User: The target is the ribosome maturation factor RimM from Alphaproteobacteria: MAVKNERVCVGQIGAPHGVRGLVMVRSFTEIPEDIAAYGALTTEDGTELSLELKGAKKSGLIAAIAGIGSREAADLLKGAKLYVERSRLPETEEGEYYHTDLIGIEARDSEGRALGRVVAVHDFGAGDLIEIDPGTGKTVLIPFTKESVPLVDIAGAHMIIEPAPDDFPDAPVETP
The starting design is an 80-residue minibinder: MAYRIKIRYISREEFFLQFLAIMRILTDEDLTDEEKIRLMRDKGVRNAEEVLERFKSSERMRELFERAYRKAQRYLRRRQ

Structure prediction before any mutation:
Amino acid sequence: MAVKNERVCVGQIGAPHGVRGLVMVRSFTEIPEDIAAYGALTTEDGTELSLELKGAKKSGLIAAIAGIGSREAADLLKGAKLYVERSRLPETEEGEYYHTDLIGIEARDSEGRALGRVVAVHDFGAGDLIEIDPGTGKTVLIPFTKESVPLVDIAGAHMIIEPAPDDFPDAPVETP
Amino acid sequence: MAYRIKIRYISREEFFLQFLAIMRILTDEDLTDEEKIRLMRDKGVRNAEEVLERFKSSERMRELFERAYRKAQRYLRRRQ
């Protein structure tokens, strides 16, 4: 079972914005405004917060927080990470995956042999690379393309990689 | 993290060509940050400011970008 944690971090509160309790919010969602669409969010300590979006800048979102009406109160929330239950994340489209669902699953070659585990997903603007830890050396960066990753099975907690010749250069040595 | 990725239906060659183009912009010392962002947006990078910030954010991130760049170069040379 590839069941992940019950809560997923979807954003972080930044500096106060103005004097009436607005805050900057950094969203960790594909569509940044989605952070306000999940309903109540929680902090690491379990405190519930509700956001209402008021605007956006290139550096993040501007939001009101229910019950927060002053800069002083807003300042106390600076740095707080915001969480939602995993079950509240929107369904993905075909071929679309949450980073949190990919991190930790096993990577295998087309013959079913273990290549390692996904430890990170990197968005370099023109496409994503996944980072595989083979457990035997440096990590390996794999383009997230259908050619390189023909199968992703979230429920089965694995993916299939079609590596390029240099991806695993020292693979021929058997371990004891 | 609730970030999402979408699998691409492009060849490895096309992927690496796109990646090299972005890296050339990021590493061009004659470009200002604003020029780099504009050029990346012209190439279809939806989050150009974020990409630039990650490239600049730490030595670890720059090392990761460099590893990916070298991988792209090696792959493309073998295709020659």
Where do they meet?

Reply: The binder's N-terminal segment runs past RimM's F28, pairs as a strand with Y97 and continues to F144 and K146. Its helices cover the target's H122 to L129 and L141 to E147. All structures and binding effects here are computed predictions rather than experimental measurements.

User: In the binder's last helix, R78 forms a salt bridge with RimM's D166. What does R78F do?

Reply: The mutant ranks about level with the parent, the best design so far, which stays. Phenylalanine finds no lasting partner and the pose shifts, so the bridge looks dispensable.

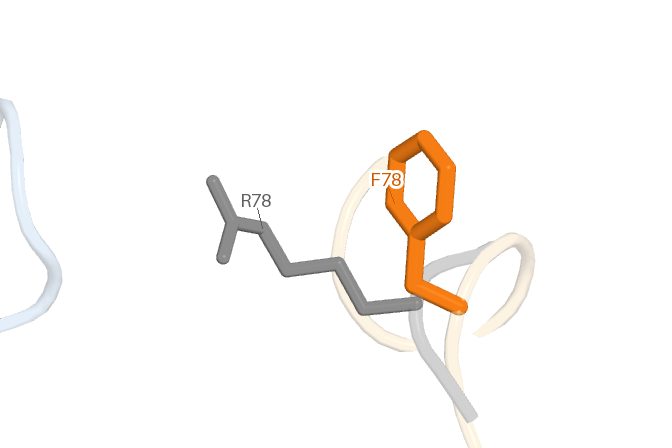
R78F with the old binder overlaid on the new pose, old side chain gray and new orange; target residues, blue in close-ups, are too distant to appear. Each close-up shows one of several predicted models, with close polar atoms joined by dashes; the description keeps to bonds found in a majority of the models.

User: Binder Y3 rests on RimM's F28, T29 and H99, with backbone hydrogen bonds to F28 and H99. What about Y3F?

Reply: Predicted binding is essentially unchanged, and tyrosine stays. Phenylalanine still packs on F28 and H99 and keeps the H99 bond, suggesting the hydroxyl matters little.

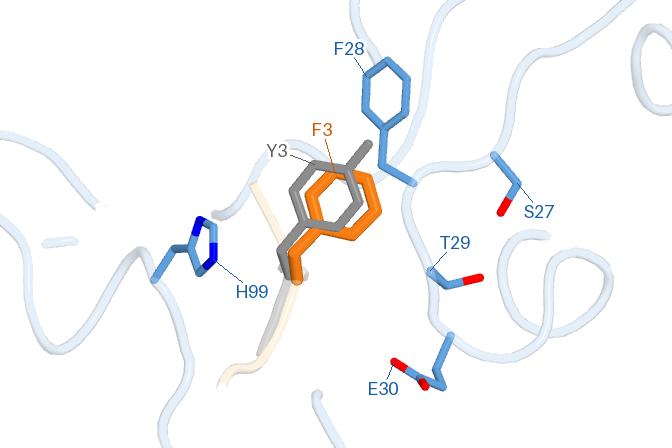
Y3F beside target S27, F28, T29, E30 and H99.

User: In the binder's opening loop, A2 touches RimM's T29 and bonds backbone to backbone with F28. And A2Q?

Reply: It ranks much the same and is not kept. The pose moves, leaving glutamine grazing the target's R26. New contacts, including a salt bridge from binder R4 to target D128, may offset the losses.

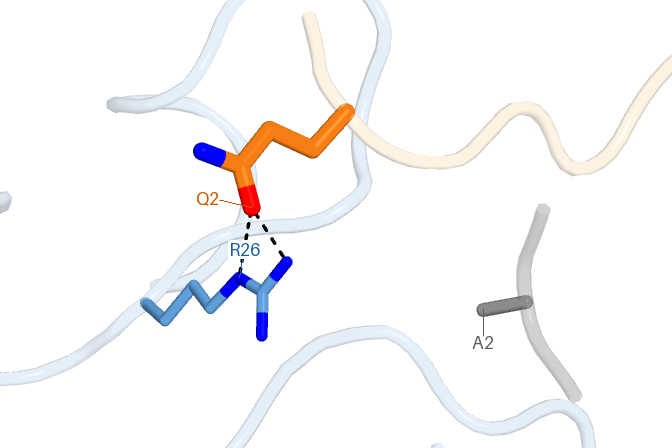
A2Q near target R26, with the old binder overlaid on the new pose.

User: How does R78K fare, replacing the arginine that pairs with RimM's D166?

Reply: The ranking holds, so the parent stays. Lysine retains the positive charge but forms no persistent contact, again suggesting that the bridge contributes little.

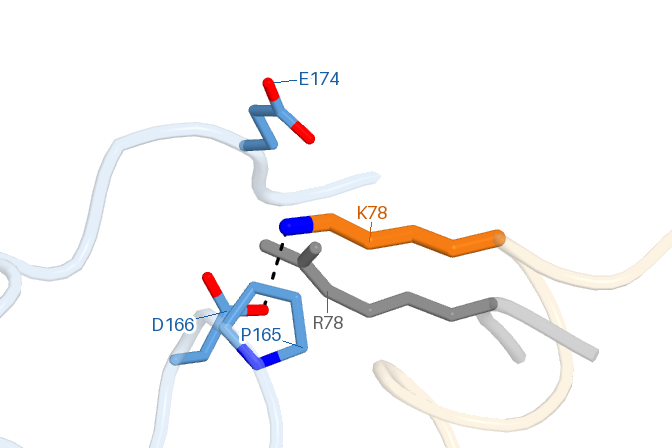
R78K with target P165, D166 and E174.

User: And R78D, reversing the charge at that bridge?

Reply: It is a comparable predicted binder and is set aside. Aspartate has no steady partner either. With aromatic, basic and acidic replacements all tolerated, this position probably lies at the interface's fringe.

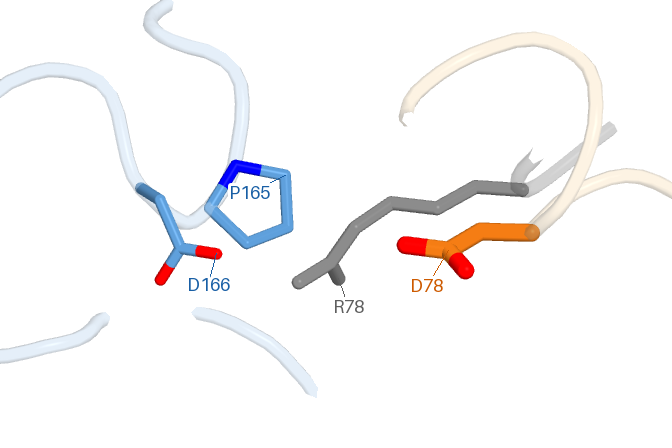
R78D with target P165 and D166.

User: What about A2P, replacing the alanine beside RimM's F28 and T29?

Reply: This swap is predicted to boost binding, and the mutant becomes the parent. Proline settles against the target's V8, L89 and Y98. Binder M1 leaves F28, hydrogen-bonds through its backbone to E30 and D34, and packs on P90. The ring probably suits this nonpolar patch while restricting the backbone to a shape that positions M1.

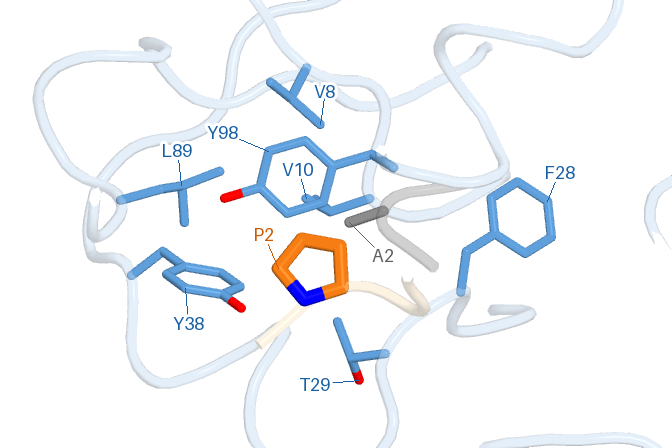
A2P among target V8, V10, F28, T29, Y38, L89 and Y98.

User: Binder P2 now touches RimM's V8, L89 and Y98. What happens with P2F?

Reply: The mutant ranks lower, so proline stays. The pose shifts, phenylalanine only brushes the target's R26, and binder M1 loses E30, D34 and P90. Being hydrophobic seems insufficient: the larger side chain may not fit, and it lacks proline's backbone constraint.

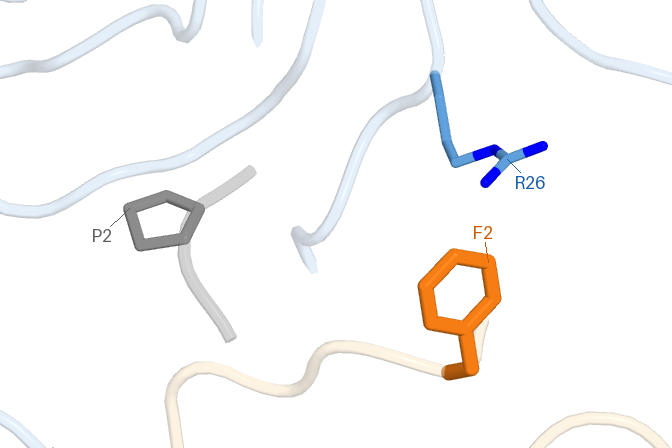
P2F near target R26, with the old binder overlaid on the new pose.

User: In the binder's first helix, F19 lies against RimM's F124. What does F19Y change?

Reply: Predicted binding hardly moves, and the swap is dropped. Tyrosine lies against the target's G127 and L129 instead, apparently an even exchange of packing partners.

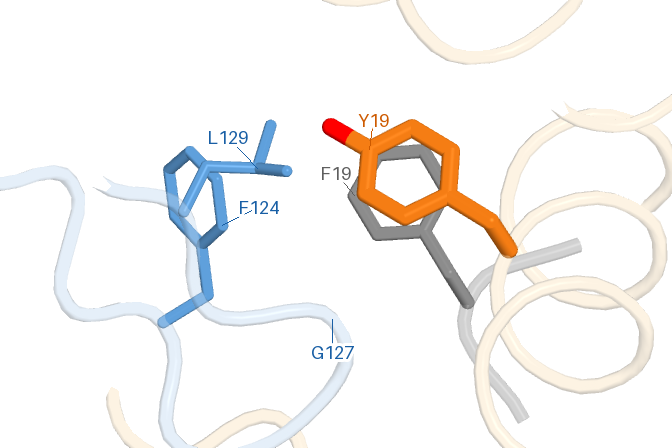
F19Y with target F124, G127 and L129.

User: R54, in the binder's third helix, hydrogen-bonds to the backbone of RimM's D123. How about R54Y?

Reply: It ranks alongside the parent, which is retained. Tyrosine hydrogen-bonds to the target's H122 and packs on H122 and F124, plausibly just compensating for the lost bond.

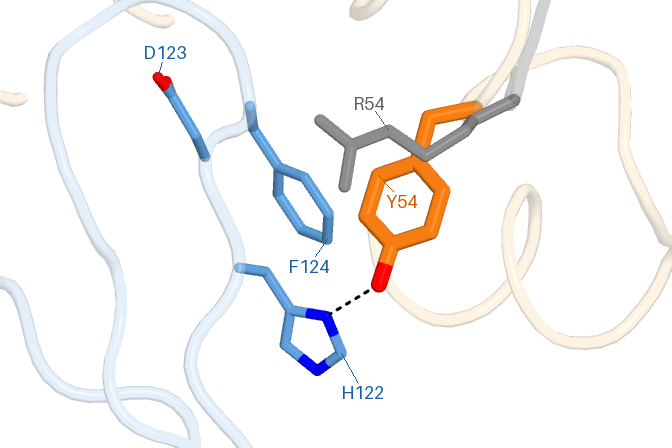
R54Y beside target H122, D123 and F124, with the old binder overlaid on the new pose.

User: Binder M1 packs on RimM's P90 and Y98 while its backbone bonds to E30 and D34. And M1R?

Reply: The predicted complex is about as stable, so methionine stays. Arginine preserves the backbone bonds and P90 contact, adding a salt bridge to the target's E96 and a hydrogen bond to Y98. Such polar contacts may only repay the cost of shedding water.

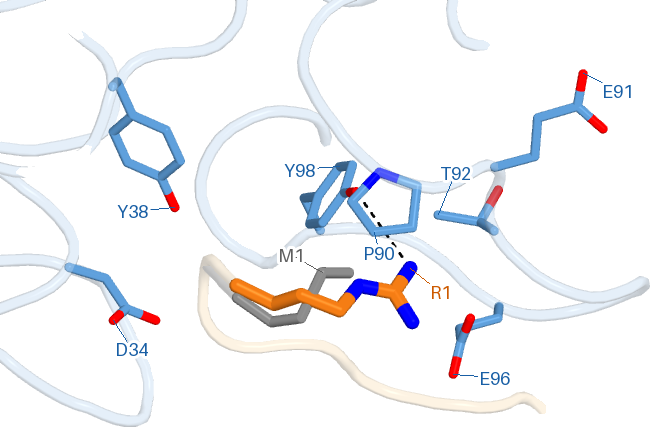
M1R with target D34, Y38, P90, E91, T92, E96 and Y98.

User: On the binder's strand, K6 forms a salt bridge with RimM's E93 and touches E96. What about K6R?

Reply: There is no real change in rank, and lysine remains. Arginine bridges both glutamates, but binder M1 loses its bond to target D34, so gains and losses may cancel.

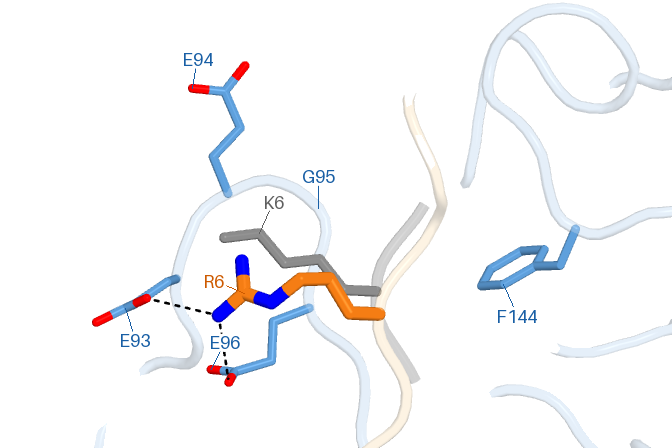
K6R with target E93, E94, G95, E96 and F144.

User: L64, in the binder's last helix, sits against RimM's H122. What does L64E do?

Reply: It is predicted to destabilize the complex severely and is rejected. Glutamate lies against the target's L141, the pose shifts, and binder M1 loses E30, D34 and P90. A charge is probably costly on this largely nonpolar surface, and the nearby acidic E131 may add repulsion.

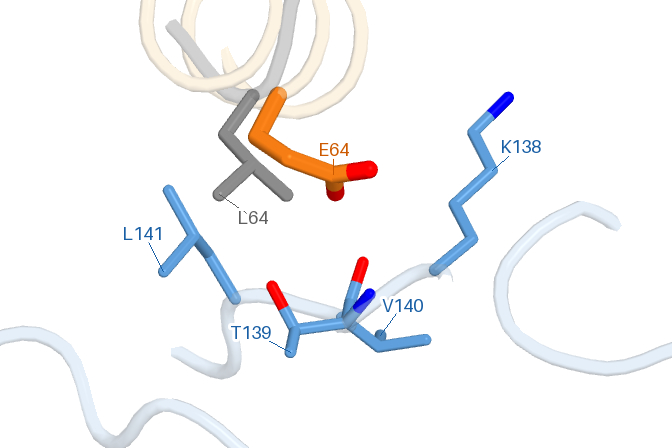
L64E near target K138, T139, V140 and L141, with the old binder overlaid on the new pose.

User: Binder R8, in the loop after the strand, hydrogen-bonds to the backbone of RimM's A126, while its own backbone pairs with F144 and K146. And R8S?

Reply: The mutant is a better predicted binder and becomes the parent. Serine keeps the backbone pairing and packs on the target's T145. The A126 bond goes, but binder Q18 gains one to the backbone of target G127. Perhaps the smaller side chain lets the first helix settle against that loop.

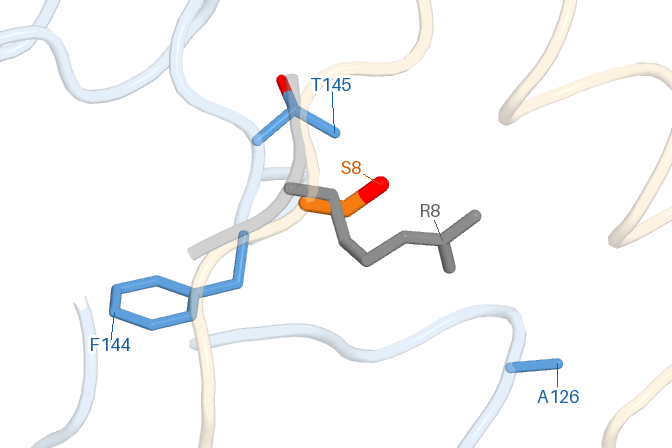
R8S with target A126, F144 and T145.

User: What about P2V, replacing the proline on RimM's V8, L89 and Y98?

Reply: It ranks worse, so proline is kept. Valine touches the target's T29, L89 and Y98 and restores alanine's backbone bond to F28, but V8 is lost, as are binder M1's contacts with E30, D34 and P90. Since valine is similar in size, proline's backbone geometry probably matters.

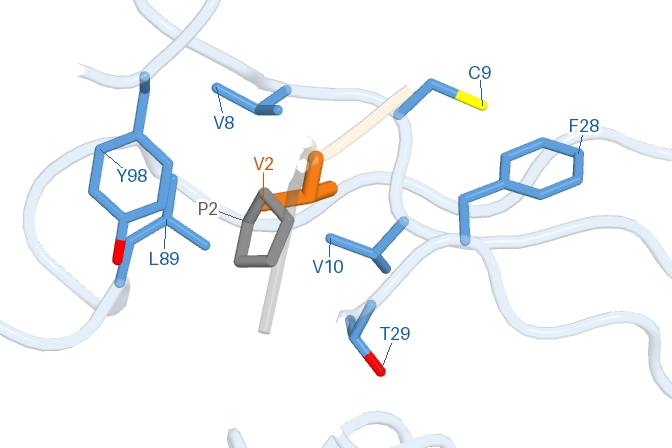
P2V among target V8, C9, V10, F28, T29, L89 and Y98.

User: And M1N, at the methionine that packs on RimM's P90 and Y98 and bonds to E30 and D34?

Reply: This swap is predicted to diminish binding, and the parent stands. Asparagine retains the backbone bonds and P90 contact and adds hydrogen bonds to the target's Y38, but loses Y98. Methionine and arginine both reach Y98, so length may count for more than added polar bonds.

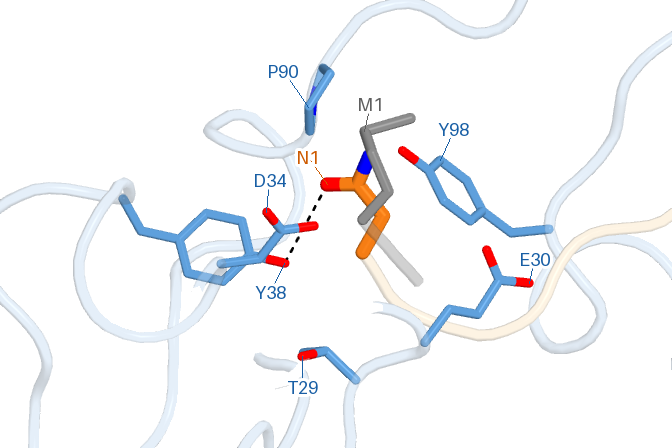
M1N with target T29, E30, D34, Y38, P90 and Y98.

User: Which design comes out best?

Reply: The one carrying A2P and R8S, which ranks higher than the start and has a confidently predicted interface: MPYRIKISYISREEFFLQFLAIMRILTDEDLTDEEKIRLMRDKGVRNAEEVLERFKSSERMRELFERAYRKAQRYLRRRQ

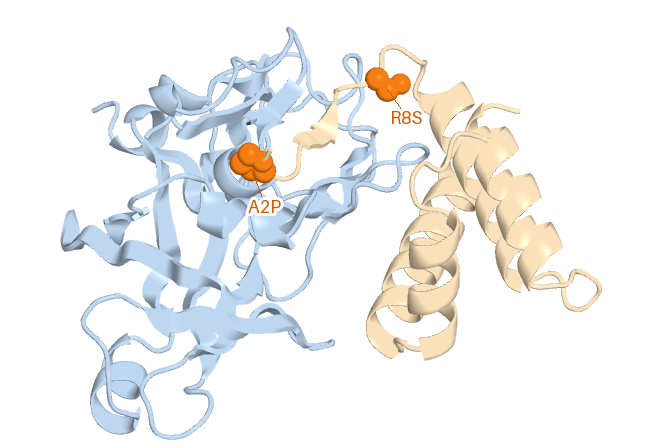
The final complex, target pale blue and binder pale orange, with side chains that differ from the start as orange spheres.

User: So what does RimM want from a binder?

Reply: The predictions favor an extended segment whose backbone pairs with the target's F28, H99, Y97, G95, F144 and K146. In the binder, they favor a long side chain at position 1 that reaches target Y98, proline at 2 against V8, L89 and Y98, serine over arginine at 8 beside T145, and leucine at 64 against H122 and L141. Binder I5, I7 and F15 supply further hydrophobic packing, though no swap tests them.

Binder positions 3 and 19 accept either phenylalanine or tyrosine, 6 either lysine or arginine, and 54 arginine or tyrosine, while 78 tolerates varied chemistry. The predictions argue against asparagine at 1, valine or phenylalanine in place of proline at 2, and especially glutamate at 64. Extra salt bridges alone bring no clear predicted gain.